Binder design against a Rhodocyclales glutamine amidotransferase domain

A tryptophan on the target's last helix is the landmark of this site, which also takes in a beta strand and neighbouring helices. The target is a glutamine amidotransferase domain-containing protein from Rhodocyclales, and the binder is a 71-residue minibinder. All structures and binding effects here are inferred by computation, not observed.

Target sequence: MGGPMSVNDDLPWIPPLLALIRQAVASDIPVIGHCLGGQLMSKALGGTVGANPVKEIGWGDVRITDADAARSWLGDTTQPMLAFHWHGETFTLPPGATRLLDSAFCVNQVYVLNDRHIGMQCHVEMTPELVASWCDNGADEIATSDSPGVQSPDAIQADLPARIARLHELADKIYSRWIQGLRK

Starting binder: DDDVQAGIHLLAGFDEKAVRNAAKWLARIIKRDGDDDDDYRILVIQIDDDDDDDDNVRVYVFDRDGLRFIR

Predicted starting complex, target first:
Amino acid sequence: MGGPMSVNDDLPWIPPLLALIRQAVASDIPVIGHCLGGQLMSKALGGTVGANPVKEIGWGDVRITDADAARSWLGDTTQPMLAFHWHGETFTLPPGATRLLDSAFCVNQVYVLNDRHIGMQCHVEMTPELVASWCDNGADEIATSDSPGVQSPDAIQADLPARIARLHELADKIYSRWIQGLRK
Amino acid sequence: DDDVQAGIHLLAGFDEKAVRNAAKWLARIIKRDGDDDDDYRILVIQIDDDDDDDDNVRVYVFDRDGLRFIR
């Protein structure tokens, strides 16, 4: 669940975390970020965070935008892949980054920097229990949203085992490649 | 330690279950694809936005011994 927080808020933990991310990237220490984490990475590294054209909540396909990056990070895979979404804001690509994935409602779903760091707007780490929990906790947000990118709780939980399996295919590829960067 | 392989994993808007599930995933992949003799240390940073508390950030260390909360 994305919550009401923005990386642009005046919160005391944000400047130190941005500095940590910058230090890690400068030292070639691999960084991976999900949703707000991907936005924090972008802001730390020279990008910006702002409103996405529409709110996106639920399952959505993601598609490869750079063949060389996809070969490096995803190997041989069948498009489209499936990801889980819960966000109203998005990031621009930080300078030097390559866009890996996009979606119909969000141009910048995943980016890679220095072939080592990966920032994601989508969620690949969901479990059936997390999806159910987020639907419960976010029911009011869903009910009050008038967006073509927002799915109902029933729609989100439909066919969940198959959707989770597809999601985890994507997650496995991303994590497997990111872990290889730890060894260098 | 010169042999420690470091990484930073950023999770946002999640509860403790999400952090533990991510750690299980990392452990499985490291065991399958990695050299089990390598030392690694992954800093897992959980950002919690539903709390009135000023402390919106929880930090964990994930290594061969598992996931440990440190602040």
């Amino acid at each position: 669940m994305g919550g009401p927080m923005s990386v642009n808020d005046d919160l005391p933990w944000i400047p130190p975390l941005l500095a940590l991310i910058r230090q890690a990237v400068a030292s070639d220490i691999p960084v991976i970020g999900h949703c707000l984490g991907g936005q924090l990475m972008s802001k730390a590294l020279g990008g910006t965070v702002g409103a996405n054209p529409v709110k996106e909540i639920g399952w959505g396909d993601v598609r490869i935008t750079d063949a060389d990056a996809a070969r490096s990070w995803l190997g041989d895979t069948t498009q489209p892949m499936l990801a889980f979404h819960w966000h109203g804001e998005t990031f621009t690509l930080p300078p030097g980054a390559t866009r890996l994935l996009d979606s119909a409602f969000c141009v910048n779903q995943v980016y890679v920097l220095n072939d080592r760091h990966i920032g994601m707007q989508c969620h690949v780490e969901m479990t059936p229990e997390l999806v159910a929990s987020w639907c419960d906790n976010g029911a009011d947000e869903i009910a009050t949203s008038d967006s073509p990118g927002v799915q109902s709780p029933d729609a989100i939980q439909a066919d969940l085992p198959a959707r989770i399996a597809r999601l985890h295919e994507l997650a496995d590829k991303i994590y497997s490649r990111w872990i290889q960067g730890l060894r260098k | 330690d010169d042999d420690v392989q470091a990484g930073i994993h950023l999770l946002a808007g999640f509860d403790e279950k999400a952090v533990r599930n991510a750690a299980k995933w990392l452990a499985r992949i490291i065991k399958r694809d990695g050299d089990d003799d390598d030392d690694y240390r992954i800093l897992v940073i959980q950002i919690d936005d539903d709390d009135d508390d000023d402390d919106n950030v929880r930090v964990y260390v994930f290594d061969r011994d598992g996931l440990r909360f440190i602040r």

The binder's first strand pairs with the target's backbone at Pro30, Ile32 and His34, while its helix lies along the target helix bearing Tyr175 and Trp178. Each design mutates the current lead, initially the starting binder, and is compared with it. Mutated residues belong to the binder, and the residues they touch to the target.

The first design combines Gly7Arg and Trp25Arg. Gly7, in a loop, only grazes the target around Pro30, while helical Trp25 rests on His168, Ala171 and Tyr175. Predicted affinity rises, and this becomes the current lead. Arg7 lies against Pro30, Trp178 and Leu182. Arg25 keeps the tryptophan's neighbours, adding a hydrogen bond to His168 and a salt bridge to Asp172, which the binder's Arg32 gives up. Arginine's long stem and charged tip plausibly suit this mixed surface, though either mutation could carry the gain.

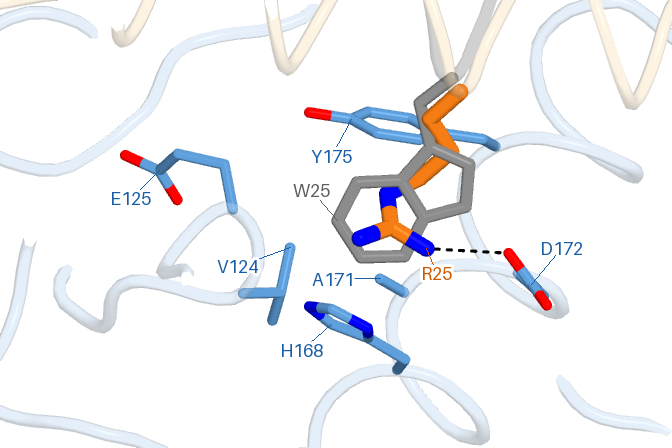
Trp25Arg beside target His168, Ala171, Asp172 and Tyr175, with the old side chain gray, the new one orange and target residues blue. Throughout, dashed lines are the polar contacts of just the one model drawn; the text follows the consensus of the predictions, so the two can differ.

Leu10Phe comes with Ile30Val. Leu10, on the paired strand, sits in a pocket formed by Ile21, Val31, Gly33, Gly37 and Met41; helical Ile30 touches Ile179. The pair ranks worse. Phe10 keeps the pocket and reaches Leu17, and Val30 still meets Ile179, but the binder's His9 loses its hydrogen bond to Tyr175. The ring may be too bulky, although the valine could also be responsible.

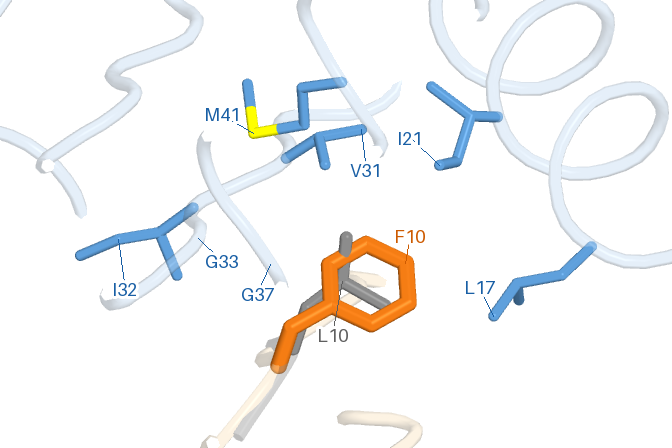
Leu10Phe among target Leu17, Ile21, Val31 and Met41.

Ala12Val and Asn56Gln alter loop residues that contact Leu36 and Trp13, respectively. They are predicted to be tolerated, with no clear gain, so the current lead stays. Val12 only brushes the target, while Gln56 preserves the packing and hydrogen bond to Trp13, as a similar amide might.

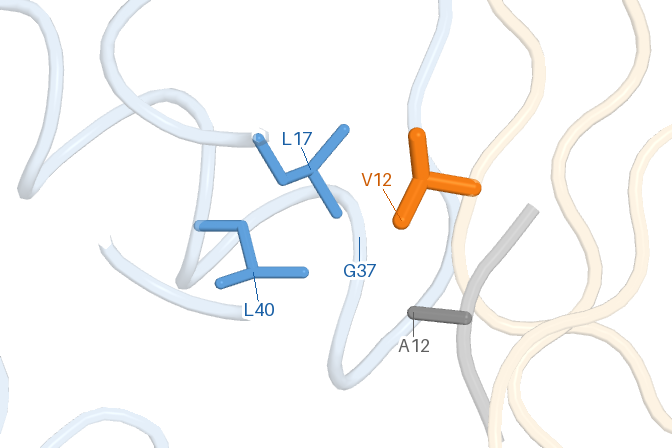
Ala12Val near target Leu17, Gly37 and Leu40, with the old binder overlaid on the new pose.

Arg7Phe replaces the arginine on Pro30, Trp178 and Leu182, and Ile47Met changes a second-strand residue touching Trp13 and Leu36. The result is a poorer predicted binder. Met47 adds Leu40, but the pose shifts: Phe7 moves to Leu20, Ala24 and Val31 and pairs with Ile32, while the binder's Ile8 loses its pairing with Pro30. The ring may draw the strand into a less favourable alignment.

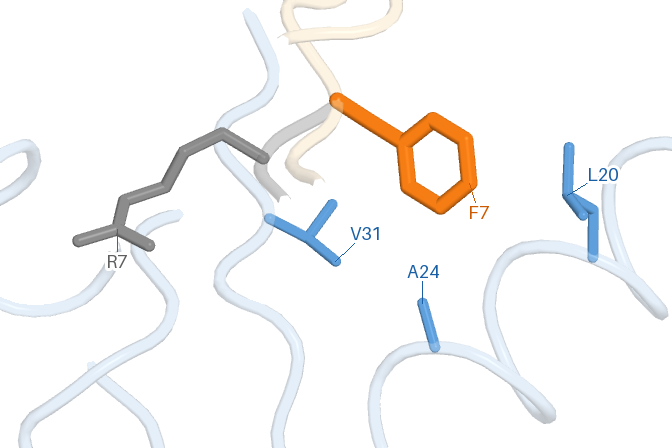
Arg7Phe near target Leu20, Ala24 and Val31, with the old binder overlaid on the new pose.

Leu10Ser, on its own, changes the leucine in the Ile21 and Met41 pocket. Predicted affinity falls. Ser10 holds no lasting contact, the binder moves, and its Arg7 leaves its patch. A small polar side chain probably cannot anchor the strand in this hydrophobic hollow.

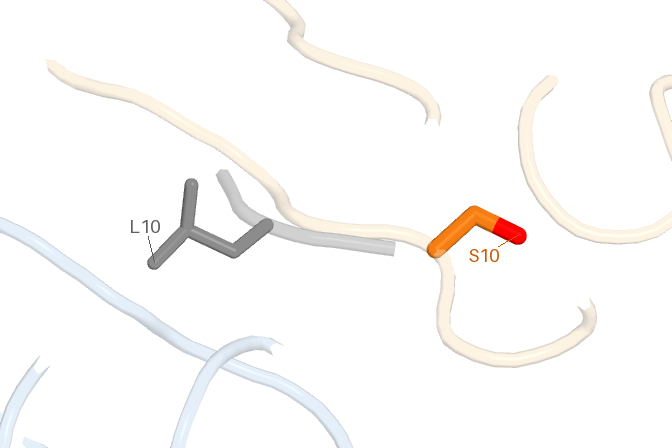
Leu10Ser, with the old binder overlaid on the new pose and no target residue near enough to draw.

Ile29Trp and Val57Ile change a helix residue lying on Tyr175, Ser176 and Ile179 and a third-strand residue on Trp13. Together they are predicted to be damaging. Ile57 stays on Trp13, whereas Trp29 meets Asp172 and Ser176 and gives up Tyr175 and Ile179. The indole may fit poorly between the helices, though its effect is not isolated.

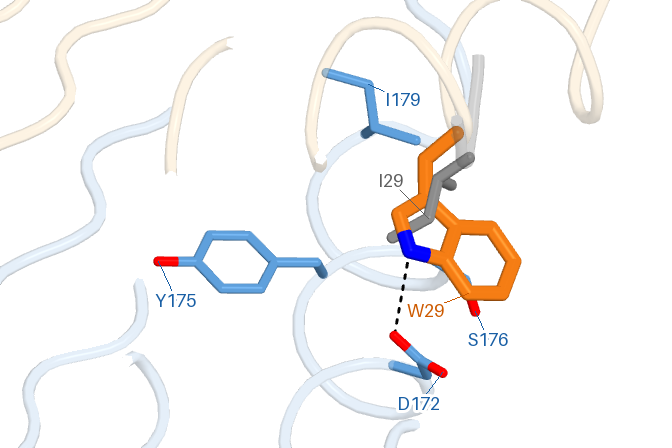
Ile29Trp beside target Asp172, Tyr175, Ser176 and Ile179.

Ala12Gly removes the methyl group on Leu36, and Ile42Trp enlarges a second-strand residue that scarcely reaches Trp178. This design ranks worse. Gly12 makes a backbone hydrogen bond to His34 and Trp42 meets Trp178 and Ile179, but the binder's His9 loses Trp178 and its Tyr40 loses Leu182. The new ring may simply displace existing packing, or glycine may loosen the loop.

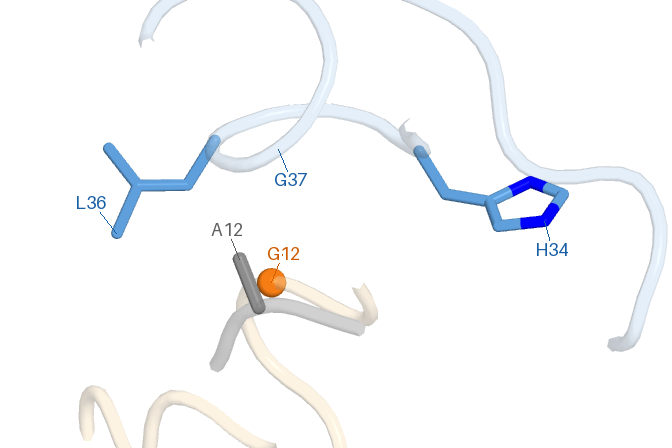
Ala12Gly beside target His34, Leu36 and Gly37.

Leu26Glu puts an acid where the binder's helix touches Tyr175. It is predicted to be damaging. Glu26 keeps Tyr175 and adds Ile179 but finds no charged partner, so the likely cost is a carboxylate held among hydrophobic groups.

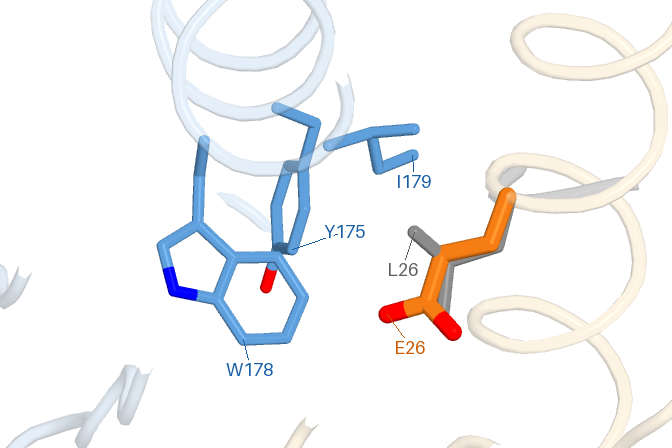
Leu26Glu beside target Tyr175, Trp178 and Ile179.

Leu11Arg changes the strand residue resting on His34. Predicted affinity drops. Arg11 finds no stable partner, and the binder's His9 loses both Trp178 and its hydrogen bond to Tyr175. Trading nonpolar packing for an unpaired charge seems to unsettle the strand.

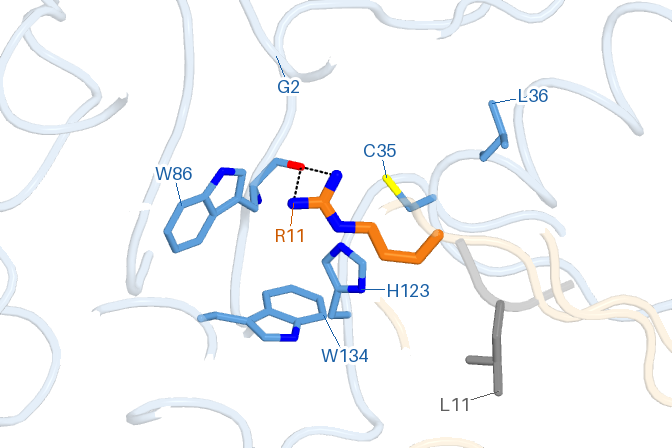
Leu11Arg near target Cys35, Leu36, His123 and Trp134, with the old binder overlaid on the new pose.

His9Leu replaces a strand histidine that touches Ile32, Tyr175 and Trp178 and hydrogen bonds to the tyrosine. It is predicted to be advantageous and joins the current lead. Leu9 contacts Ile32, His34 and Trp178, and the binder's Arg7 gains a hydrogen bond to the Ile179 backbone. In these largely nonpolar surroundings, leucine's packing appears to be worth more than histidine's hydrogen bond.

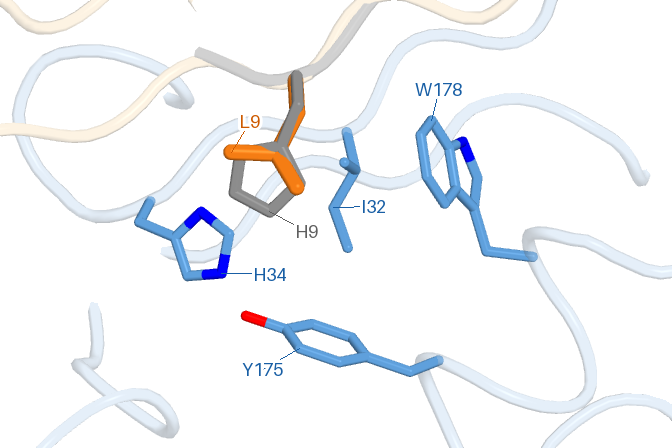
His9Leu among target Ile32, His34, Tyr175 and Trp178.

Ile8Tyr is paired with Asp35Pro. Ile8 lies on Leu20 and Val31 and pairs with the backbone of Pro30 and Ile32; Asp35, in a loop, grazes Arg183. The combination ranks worse. Tyr8 moves to Pro30, Trp178 and Ile179 and hydrogen bonds to the Ile179 backbone, while the binder's Arg7 loses its bonds to that helix. Pro35 has no lasting contact. Either that exchange or proline's rigidity could explain the loss.

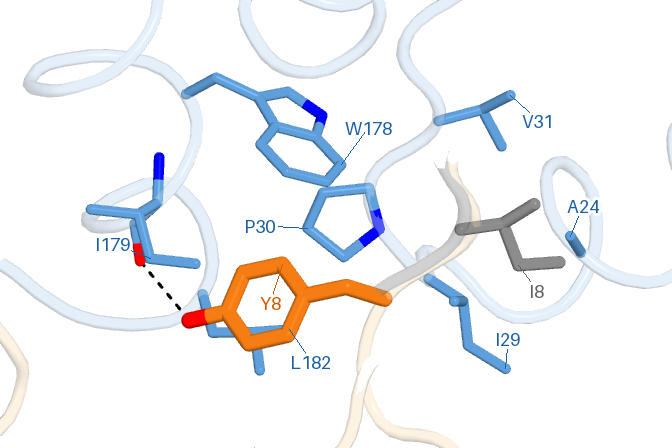
Ile8Tyr beside target Pro30, Trp178, Ile179 and Leu182.

Ala12Thr changes the alanine on Leu36, and Phe62Leu a third-strand residue with no regular target contact. Predicted affinity falls. Thr12 keeps Leu36 and hydrogen bonds to the backbone of His34 and Leu36, Leu62 stays off the interface, and the binder's Leu9 loses Trp178. The contacts give no clear explanation; the smaller Leu62 might weaken the binder's own fold.

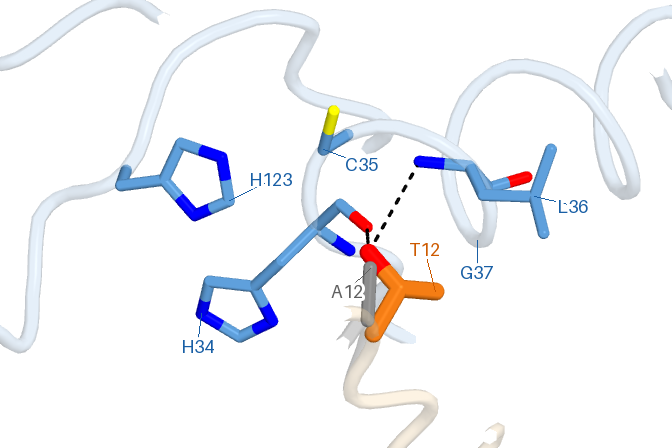
Ala12Thr beside target His34, Cys35 and Leu36.

Ile8Tyr is now combined with Asp63Thr. Ile8 again starts on Leu20 and Val31, and Asp63 is a loop residue off the interface. This is a better predicted binder and becomes the current lead. Tyr8 lies against Pro30, Trp178, Ile179 and Leu182 and hydrogen bonds to the Ile179 backbone, while Thr63 remains clear of the target.

The pose also shifts, sliding the strand by one residue: the binder's Leu9 takes over Ile8's former place, and its Leu11 occupies the Ile21 and Met41 pocket. The run of leucines probably lets the strand move while keeping these sites filled. Since Tyr8 made similar contacts alongside Asp35Pro and ranked worse, the accompanying mutation seems to matter, and tyrosine alone cannot be credited.

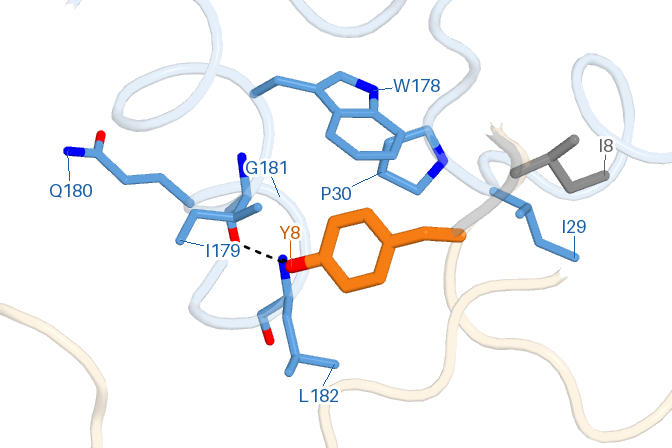
Ile8Tyr beside target Pro30, Trp178, Ile179 and Leu182.

Ala6Tyr and Asp33Leu change a loop residue skimming the target's Ile29 and a helix residue skimming Ser176. Predicted affinity falls sharply. Tyr6 still hardly touches the target and Leu33 meets Gln180, while the binder's Phe14 loses Gly2 and Gly3 and its Arg25 loses Ala171. These modest changes do not explain so large a drop.

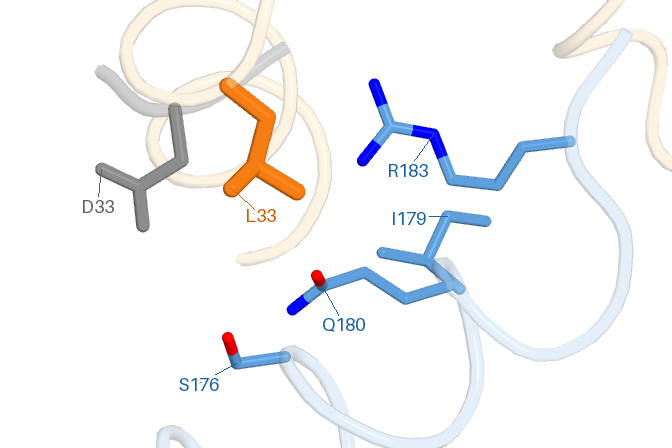
Asp33Leu near target Ser176, Ile179, Gln180 and Arg183.

Ala12Arg lengthens a residue that now only brushes His34 and Gly37. It ranks far worse. Arg12 reaches Cys35 and Leu36, the pose shifts, and the binder's Tyr8 leaves Pro30, Trp178 and Ile179 for Leu20. This suggests that a long, charged side chain here pushes the strand back toward its earlier alignment.

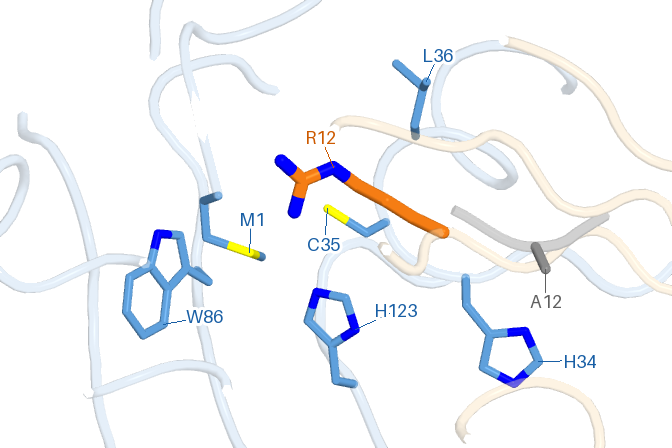
Ala12Arg near target His34, Cys35 and Leu36, with Trp86 and His123 also drawn.

Leu11Val shortens the residue now touching Ile21, Val31, Gly37 and Met41, and Ile29Leu reshapes the helix residue on Tyr175 and Ser176. The pair is a poorer predicted binder. Val11 keeps its backbone pairing but loses Val31 and Met41, while Leu29 trades Ser176 for Asp172. An underfilled pocket is a plausible cause, though the mutations are not separated.

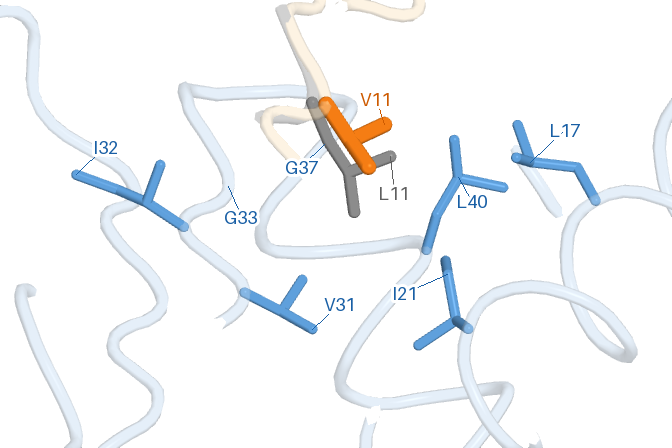
Leu11Val near target Ile21, Val31, Ile32 and Gly37.

The best design overall carries Gly7Arg, Ile8Tyr, His9Leu, Trp25Arg and Asp63Thr. It ranks far better than the starting binder, and its interface is predicted with confidence.

Final binder: DDDVQARYLLLAGFDEKAVRNAAKRLARIIKRDGDDDDDYRILVIQIDDDDDDDDNVRVYVFTRDGLRFIR

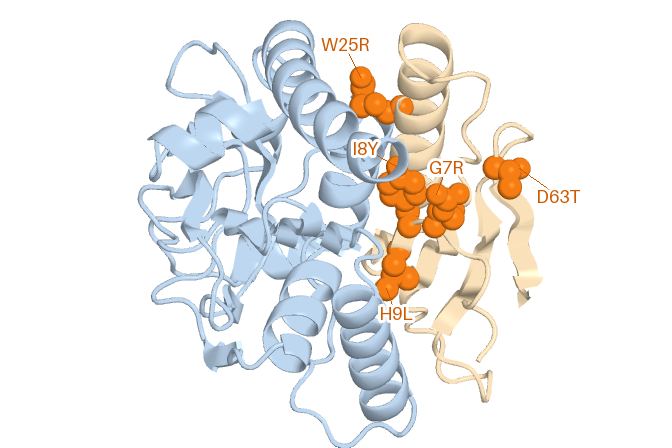
The final complex, with the target pale blue, the binder pale orange and side chains that differ from the start as orange spheres.

On this target, the predictions favor a binder strand paired with Pro30, Ile32 and His34, with leucines at binder positions 9 to 11. In the final alignment, Leu9 covers the target's Leu20 and Val31, Leu10 lies on Ile32 and His34, and Leu11 fills the Ile21 and Met41 pocket. Designs putting serine, valine or phenylalanine in place of the pocket leucine all rank worse, although only serine is tested alone.

Along the target's last helix, the best-ranked arrangement has the binder's Tyr8 against Trp178 and Ile179, its Arg25 at His168 and Asp172, and its aliphatic Leu26 and Ile29 on Tyr175. The binder's Ile47, Asn56 and Val57 cover the target's Trp13. The predictions favor keeping binder position 12 small, as alanine, and avoiding unpaired charges at positions 11, 12 and 26. Extra bulk or hydrogen bonds do not reliably raise predicted affinity, and any strand mutation needs checking for a shift in alignment.